The starting design was a 69-residue minibinder with three helices and a short strand near its N-terminus. It had no reliably modelled position on its target, a bacterial 8-oxo-dGTP diphosphatase. All structures here were predicted, and every binding outcome was computed from their interfaces rather than measured.

Target sequence: MKENISVVAGMLYKKGKFLIGRRLPDDLGGGYWEFPGGKREEKESSEHCLIRELNEELGIVVESFSFFTSYDYEHPDKIYDLCFYLVTGYKGSIIMNAHDKLEWVSIDDMKNYKLLPGESPLMKKLNEENFK

Starting binder sequence: QPERTYRFPREGAQALVDFAEEAYRRLGGDDREARRALARQREKAKGDIVTFTASEMELMRRIRREARR

The predicted pose of the binder on its target:
Amino acid sequence: MKENISVVAGMLYKKGKFLIGRRLPDDLGGGYWEFPGGKREEKESSEHCLIRELNEELGIVVESFSFFTSYDYEHPDKIYDLCFYLVTGYKGSIIMNAHDKLEWVSIDDMKNYKLLPGESPLMKKLNEENFK
Amino acid sequence: QPERTYRFPREGAQALVDFAEEAYRRLGGDDREARRALARQREKAKGDIVTFTASEMELMRRIRREARR
Repeated sequence: MKENISVVAGMLYKKGKFLIGRRLPDDLGGGYWEFPGGKREEKESSEHCLIRELNEELGIVVESFSFFTSYDYEHPDKIYDLCFYLVTGYKGSIIMNAHDKLEWVSIDDMKNYKLLPGESPLMKKLNEENFK
Repeated sequence: QPERTYRFPREGAQALVDFAEEAYRRLGGDDREARRALARQREKAKGDIVTFTASEMELMRRIRREARR
């Protein structure tokens, strides 16, 4: 039986670029790039999860965000329910509590990064909506 | 092995503590041990760069988790 995991991620968007982070080498998927986020806890809303995870991982206070997309991603042993928010406003300086590198990357330059496989449908939607 | 630590600029640390304090109030605000621990975290969050240990983070996460509906 496959385990269901709910994940919420934030797409910080600023001046035509998105913030992505490289996963720590010792973590599952180490070396892959991702939009920052994490597992939604039981009885936690996806909005609360977004704010909590970005505060813990990036040290910021999210102020402006909107739902962007969600979909399931099937892995051999797990089903990930992925939920992505567009984040356009926050307070504070970004720090790295969960990644060993952070980069602001345009959609056109994302092809130069090894993104988590589960983010491929997200990237298709971002290109279709002309986030350039 | 040293305990993992988490770094925050002041504003982010204050937000982390704000979340935990609000959760504590929603739980009724009558856990004296939690109140004292949060008071220490609030004082810590006045710094320019604030470091919380994994144990301090987990305390605040636990309080928030318990308050969630």

Trial 1 paired p.Glu11Met in the binder's first helix with p.Arg61Pro in its third, and predicted binding was weaker. Neither version docked convincingly, so there were no dependable contacts to compare. Proline lacks a backbone NH and may have disturbed the third helix, but the two mutations could not be judged separately.

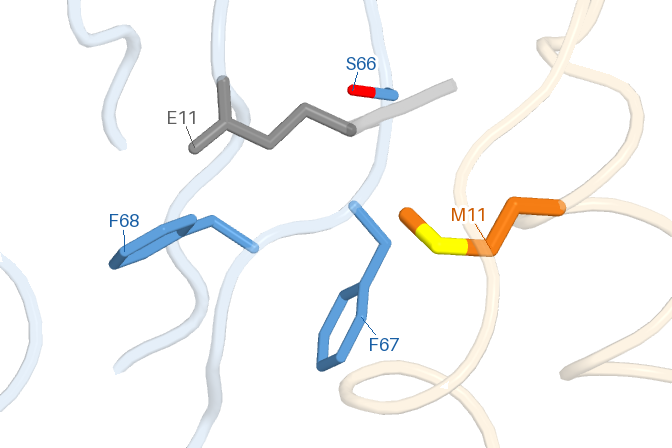
The p.Glu11Met site near target Ser66, Phe67 and Phe68, with the old binder laid onto the new pose, the old side chain gray, the new one orange and target residues blue. Here and below, any dashes link polar atoms that lie close in one sampled model; the text goes by what most predictions agree on, which may be fewer bonds.

Trial 2 introduced p.Arg64Pro and p.Arg68Asn toward the end of the third helix, giving a poorer predicted binder. The pose remained uncertain. The pair removed positive charge and added a residue that tends to break helices, and either change might have mattered.

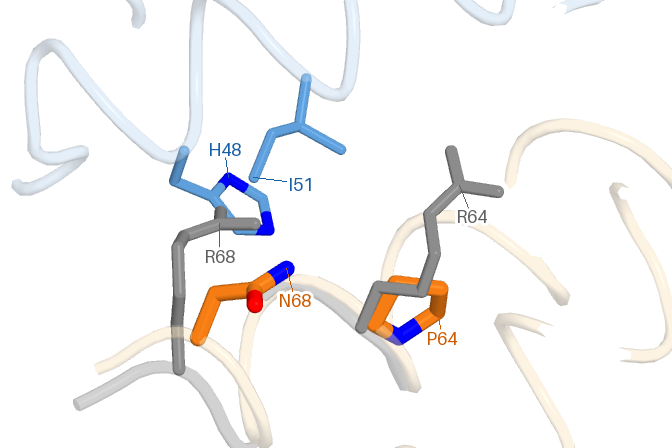
The p.Arg64Pro and p.Arg68Asn sites with target His48 and Ile51, the old binder laid onto the new pose.

In trial 3, p.Phe19Ile in the first helix and p.Arg65Gly in the third lowered predicted affinity. No trustworthy interface appeared. Both β-branched isoleucine and flexible glycine are less suited to helices than the residues they replaced, which offered a possible reason.

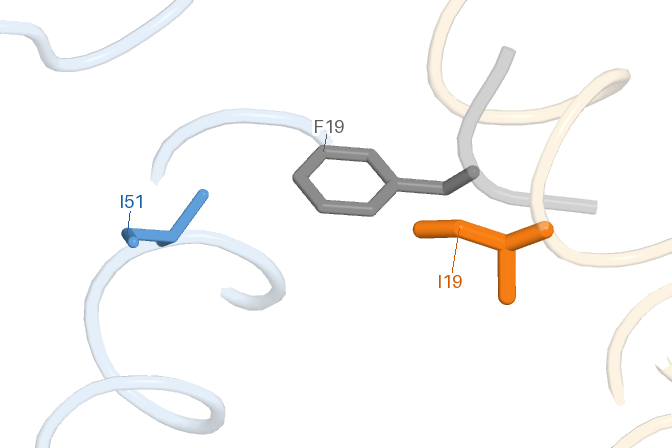
The p.Phe19Ile site beside target Ile51.

Trial 4 combined p.Arg4Pro in the N-terminal loop with p.Gly12Ala in the first helix, and the modelled interaction got weaker. One mutation stiffened the backbone and removed a charge, while the other added a methyl group. Without a settled pose, the loss could not be traced to either.

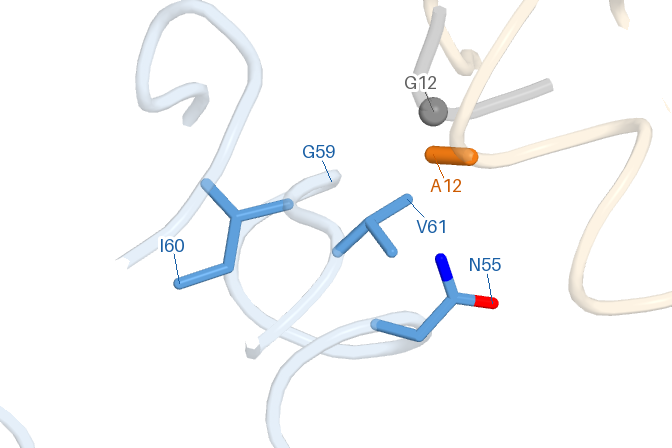
The p.Gly12Ala site with target Asn55, Gly59, Ile60 and Val61.

Trial 5 tested p.Pro9Leu in the binder's strand, and predicted binding weakened. Leucine kept the position nonpolar but gave up the ring that restrains the backbone. The binder's placement stayed too uncertain to reveal any change in packing.

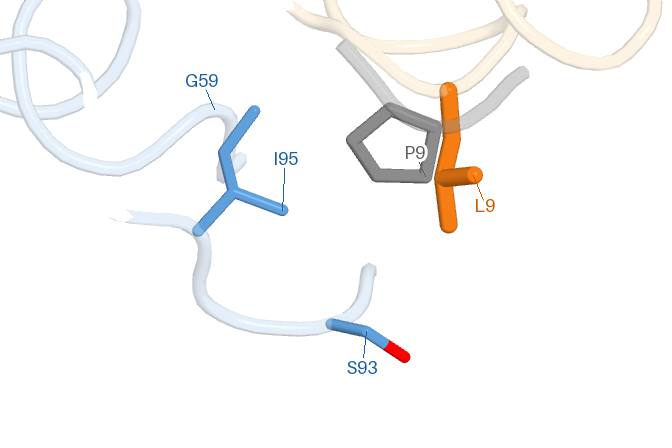
The p.Pro9Leu site with target Gly59, Ser93 and Ile95.

With p.Glu11Lys in trial 6, predicted affinity was lower. This reversed a charge early in the first helix, where an acidic residue generally complements the helix dipole. No reliable contacts were available to explain the result.

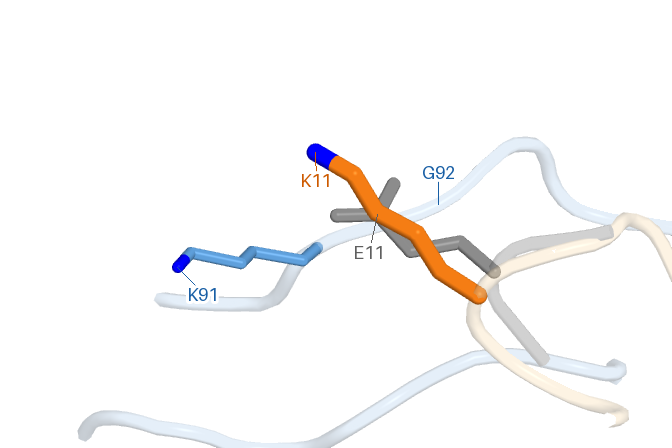
The p.Glu11Lys site near target Lys91 and Gly92.

Trial 7, p.Pro9Thr, produced a poorer predicted binder, still without a defined pose. Threonine usually suits strands, yet it failed here as leucine had, hinting that proline's particular shape was useful.

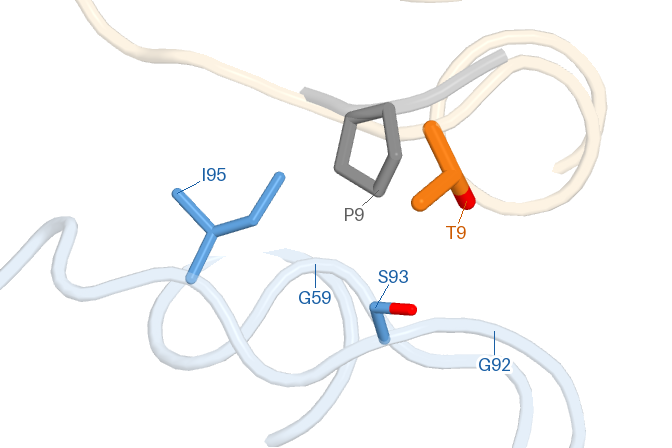
The p.Pro9Thr site with target Gly59, Gly92, Ser93 and Ile95.

Trial 8 placed p.Arg40Ser in the second helix and left predicted binding essentially unchanged. Trading a long, charged side chain for a small polar one did nothing to settle the docking, and the mutation was not kept.

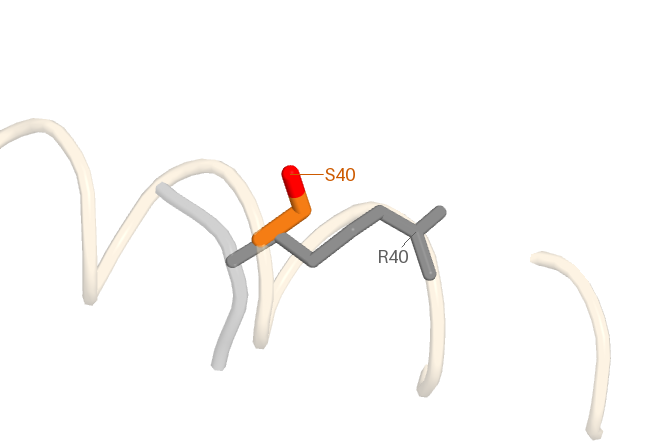
The p.Arg40Ser site, with no target residue close enough to be drawn.

In trial 9, p.Met57Leu in the third helix weakened the modelled interaction. The swap preserved hydrophobic character while replacing a flexible chain with a branched one. The unresolved interface gave no explanation.

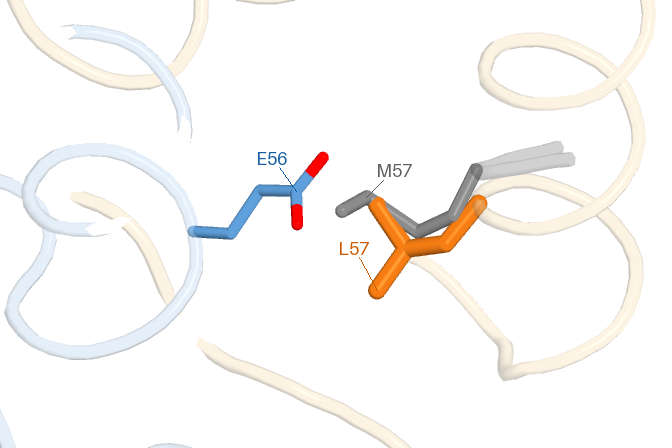
The p.Met57Leu site near target Glu56.

Trial 10 joined p.Phe8Tyr in the strand to p.Phe19Met in the first helix, and predicted affinity fell. The design gained a hydroxyl at one position and lost an aromatic ring at the other, but found no convincing pose. The starting design remained the running best.

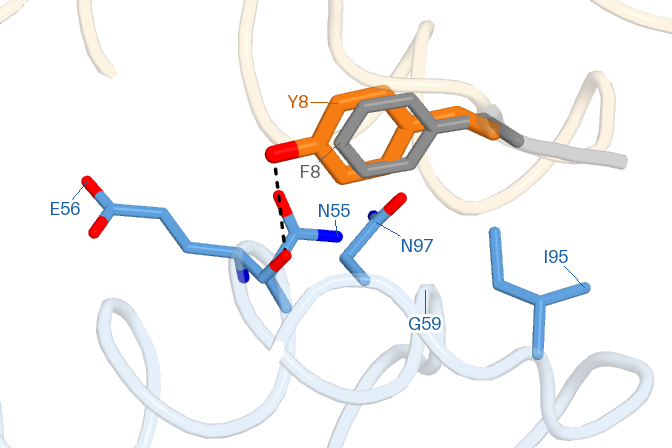
The p.Phe8Tyr site with target Asn55, Glu56, Gly59, Ile95 and Asn97.

Trial 11 combined p.Leu16Met and p.Phe19Met, about a turn apart in the first helix, and predicted binding was much stronger. The binder now had a well-defined pose against a target helix. Its Met16 rested on target Asn55 and Glu56, and its Met19 also lay against Asn55. Flexible, unbranched methionines may have fitted around these polar side chains more readily than leucine and phenylalanine. Met19 had brought no gain alongside Tyr8, and Met16 was never tested alone, so the credit belonged to the pair. Both were carried forward in the new running best.

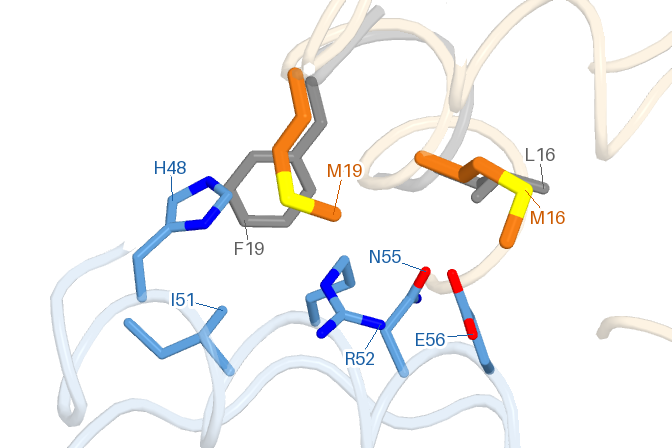
The p.Leu16Met and p.Phe19Met sites with target His48, Ile51, Arg52, Asn55 and Glu56.

Trial 12 made p.Arg4Val in the N-terminal loop, and predicted affinity dropped sharply. Binder Arg4 had hydrogen-bonded to the backbone of target Asn97, whereas the short, nonpolar valine made no consistent contact. The salt bridge between binder Arg65 and target Glu41 also disappeared. That distant loss suggested that Arg4 helped to hold the whole binder in position.

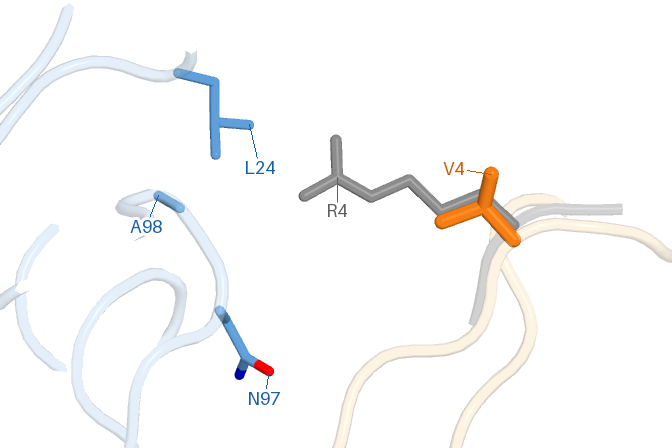
The p.Arg4Val site with target Leu24, Asn97 and Ala98.

In trial 13, p.Pro9Asn gave a far poorer predicted binder. Binder Pro9 had nestled against target Gly59 and Ile95, and with asparagine the pose became unreliable again. A compact, rigid, nonpolar ring plausibly suited the exposed glycine backbone and neighboring isoleucine. That reading also fitted the earlier losses with leucine and threonine.

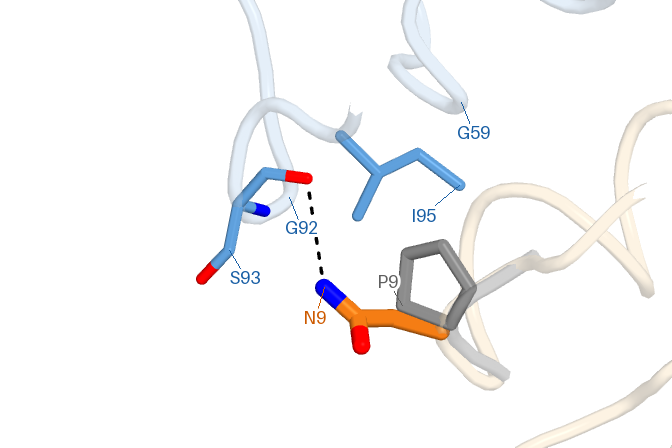
The p.Pro9Asn site with target Gly59, Gly92, Ser93 and Ile95.

Trial 14 introduced p.Ala15Leu in the first helix, and the modelled interaction got stronger. Alanine had contacted target Val61 in a strand, while leucine kept that contact and also reached Asn55 in the target helix. Binder Met16 and Met19 no longer leaned on Asn55. The larger hydrophobic side chain probably filled the space between helix and strand well enough to outweigh those losses. Leu15 joined the two methionines in the running best.

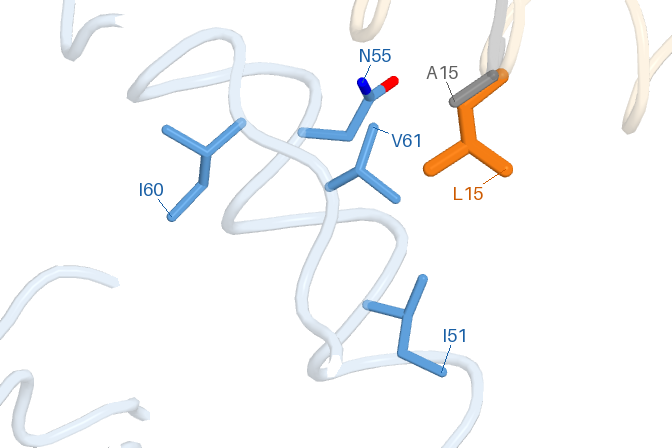
The p.Ala15Leu site with target Ile51, Asn55, Ile60 and Val61.

Trial 15 changed the strand with p.Tyr6His and p.Pro9Tyr, and predicted binding was weaker. Histidine still lay against target Asn97, as tyrosine had. At binder position 9, the new tyrosine kept target Ile95 but contacted Ser93 in place of Gly59, and binder Arg4 lost its hydrogen bond to the Asn97 backbone. The bulky ring may have displaced this segment, although a contribution from His6 could not be excluded.

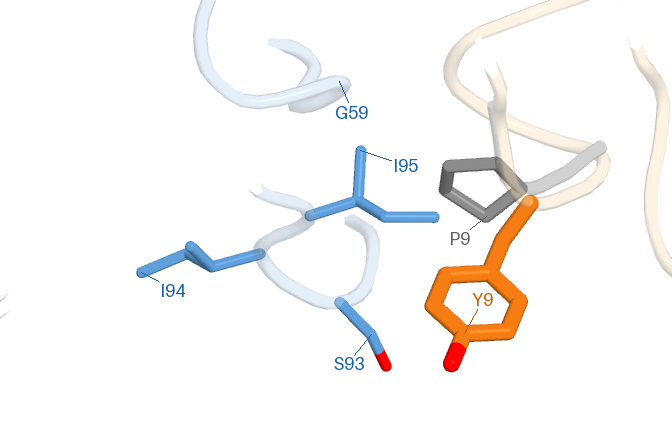
The p.Pro9Tyr site with target Gly59, Ser93, Ile94 and Ile95.

With p.Glu11Ala in trial 16, predicted affinity declined. Binder Glu11 had only grazed target Val61 and Gly92, and alanine retained just the faint contact with Val61. So small a change explained little. Since lysine and methionine had also fared worse here, the latter in a double mutant, the negative charge may have mattered.

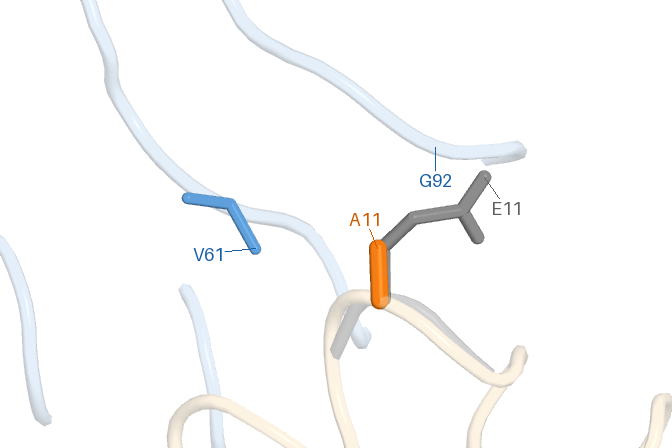
The p.Glu11Ala site with target Val61 and Gly92.

Trial 17 tested p.Arg64Leu in the third helix, and the modelled interaction became much weaker. Binder Arg64 had formed a salt bridge with target Glu56 while lying against target Arg52, despite their shared positive charge. Leucine lost these contacts and settled on target His48 instead. Binder Arg68 gained a salt bridge with target Glu44, but this did not compensate. The pairing with Glu56 was apparently worth more than relief from the nearby like charge.

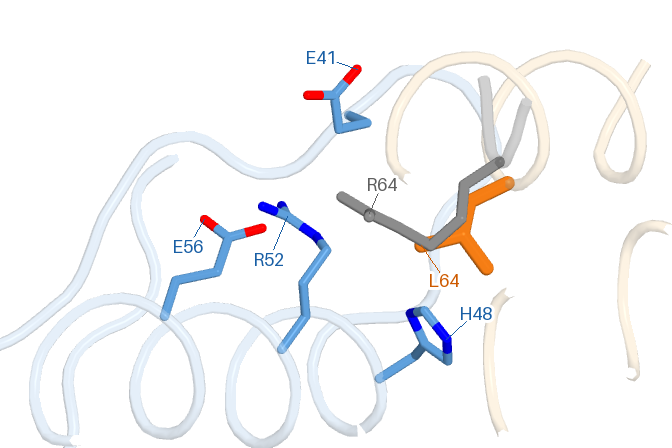
The p.Arg64Leu site with target Glu41, His48, Arg52 and Glu56.

The best design overall came from trial 14 and carried p.Ala15Leu, p.Leu16Met and p.Phe19Met. It was a far better predicted binder than the starting design, with a confidently modelled interface.

Final binder sequence: QPERTYRFPREGAQLMVDMAEEAYRRLGGDDREARRALARQREKAKGDIVTFTASEMELMRRIRREARR

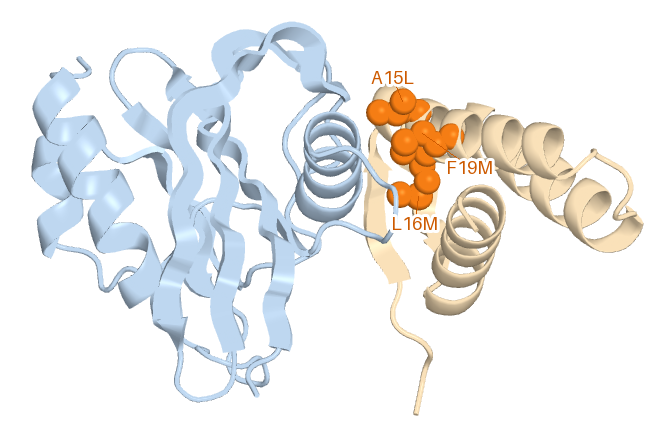
The whole final complex, with the target pale blue, the binder pale orange and the side chains that differ from the start as orange spheres.

Against this target, the predictions favored a nonpolar helical face flanked by hydrogen bonds and salt bridges. At the center, binder Leu15 spanned target Asn55 and Val61, while flexible Met16 and Met19 covered target Glu56 and Arg52, respectively. Binder Gly12 made a backbone hydrogen bond with Asn55, and leaving it small seemed prudent, though it was never changed alone.

On one flank, the models favored a long hydrogen-bond donor at binder position 4 to reach the backbone of target Asn97. Binder Tyr6 and the backbone of Arg7 engaged the same residue. Binder Phe8 lay on target Glu56 and Gly59, and position 9 did best as proline, against Gly59 and Ile95.

On the other flank, the predictions favored positive side chains along the third helix. Binder Arg61 and Arg64 paired with target Glu56, and Arg65 and Arg68 with target Glu41, with Arg68 also resting on target Lys43 and Glu44. Of these arginines, only Arg64 was tested individually. The computed results argued against replacing binder Pro9 or Glu11, against exchanging Arg4 or Arg64 for nonpolar residues and, more tentatively, against putting proline or glycine into the third helix.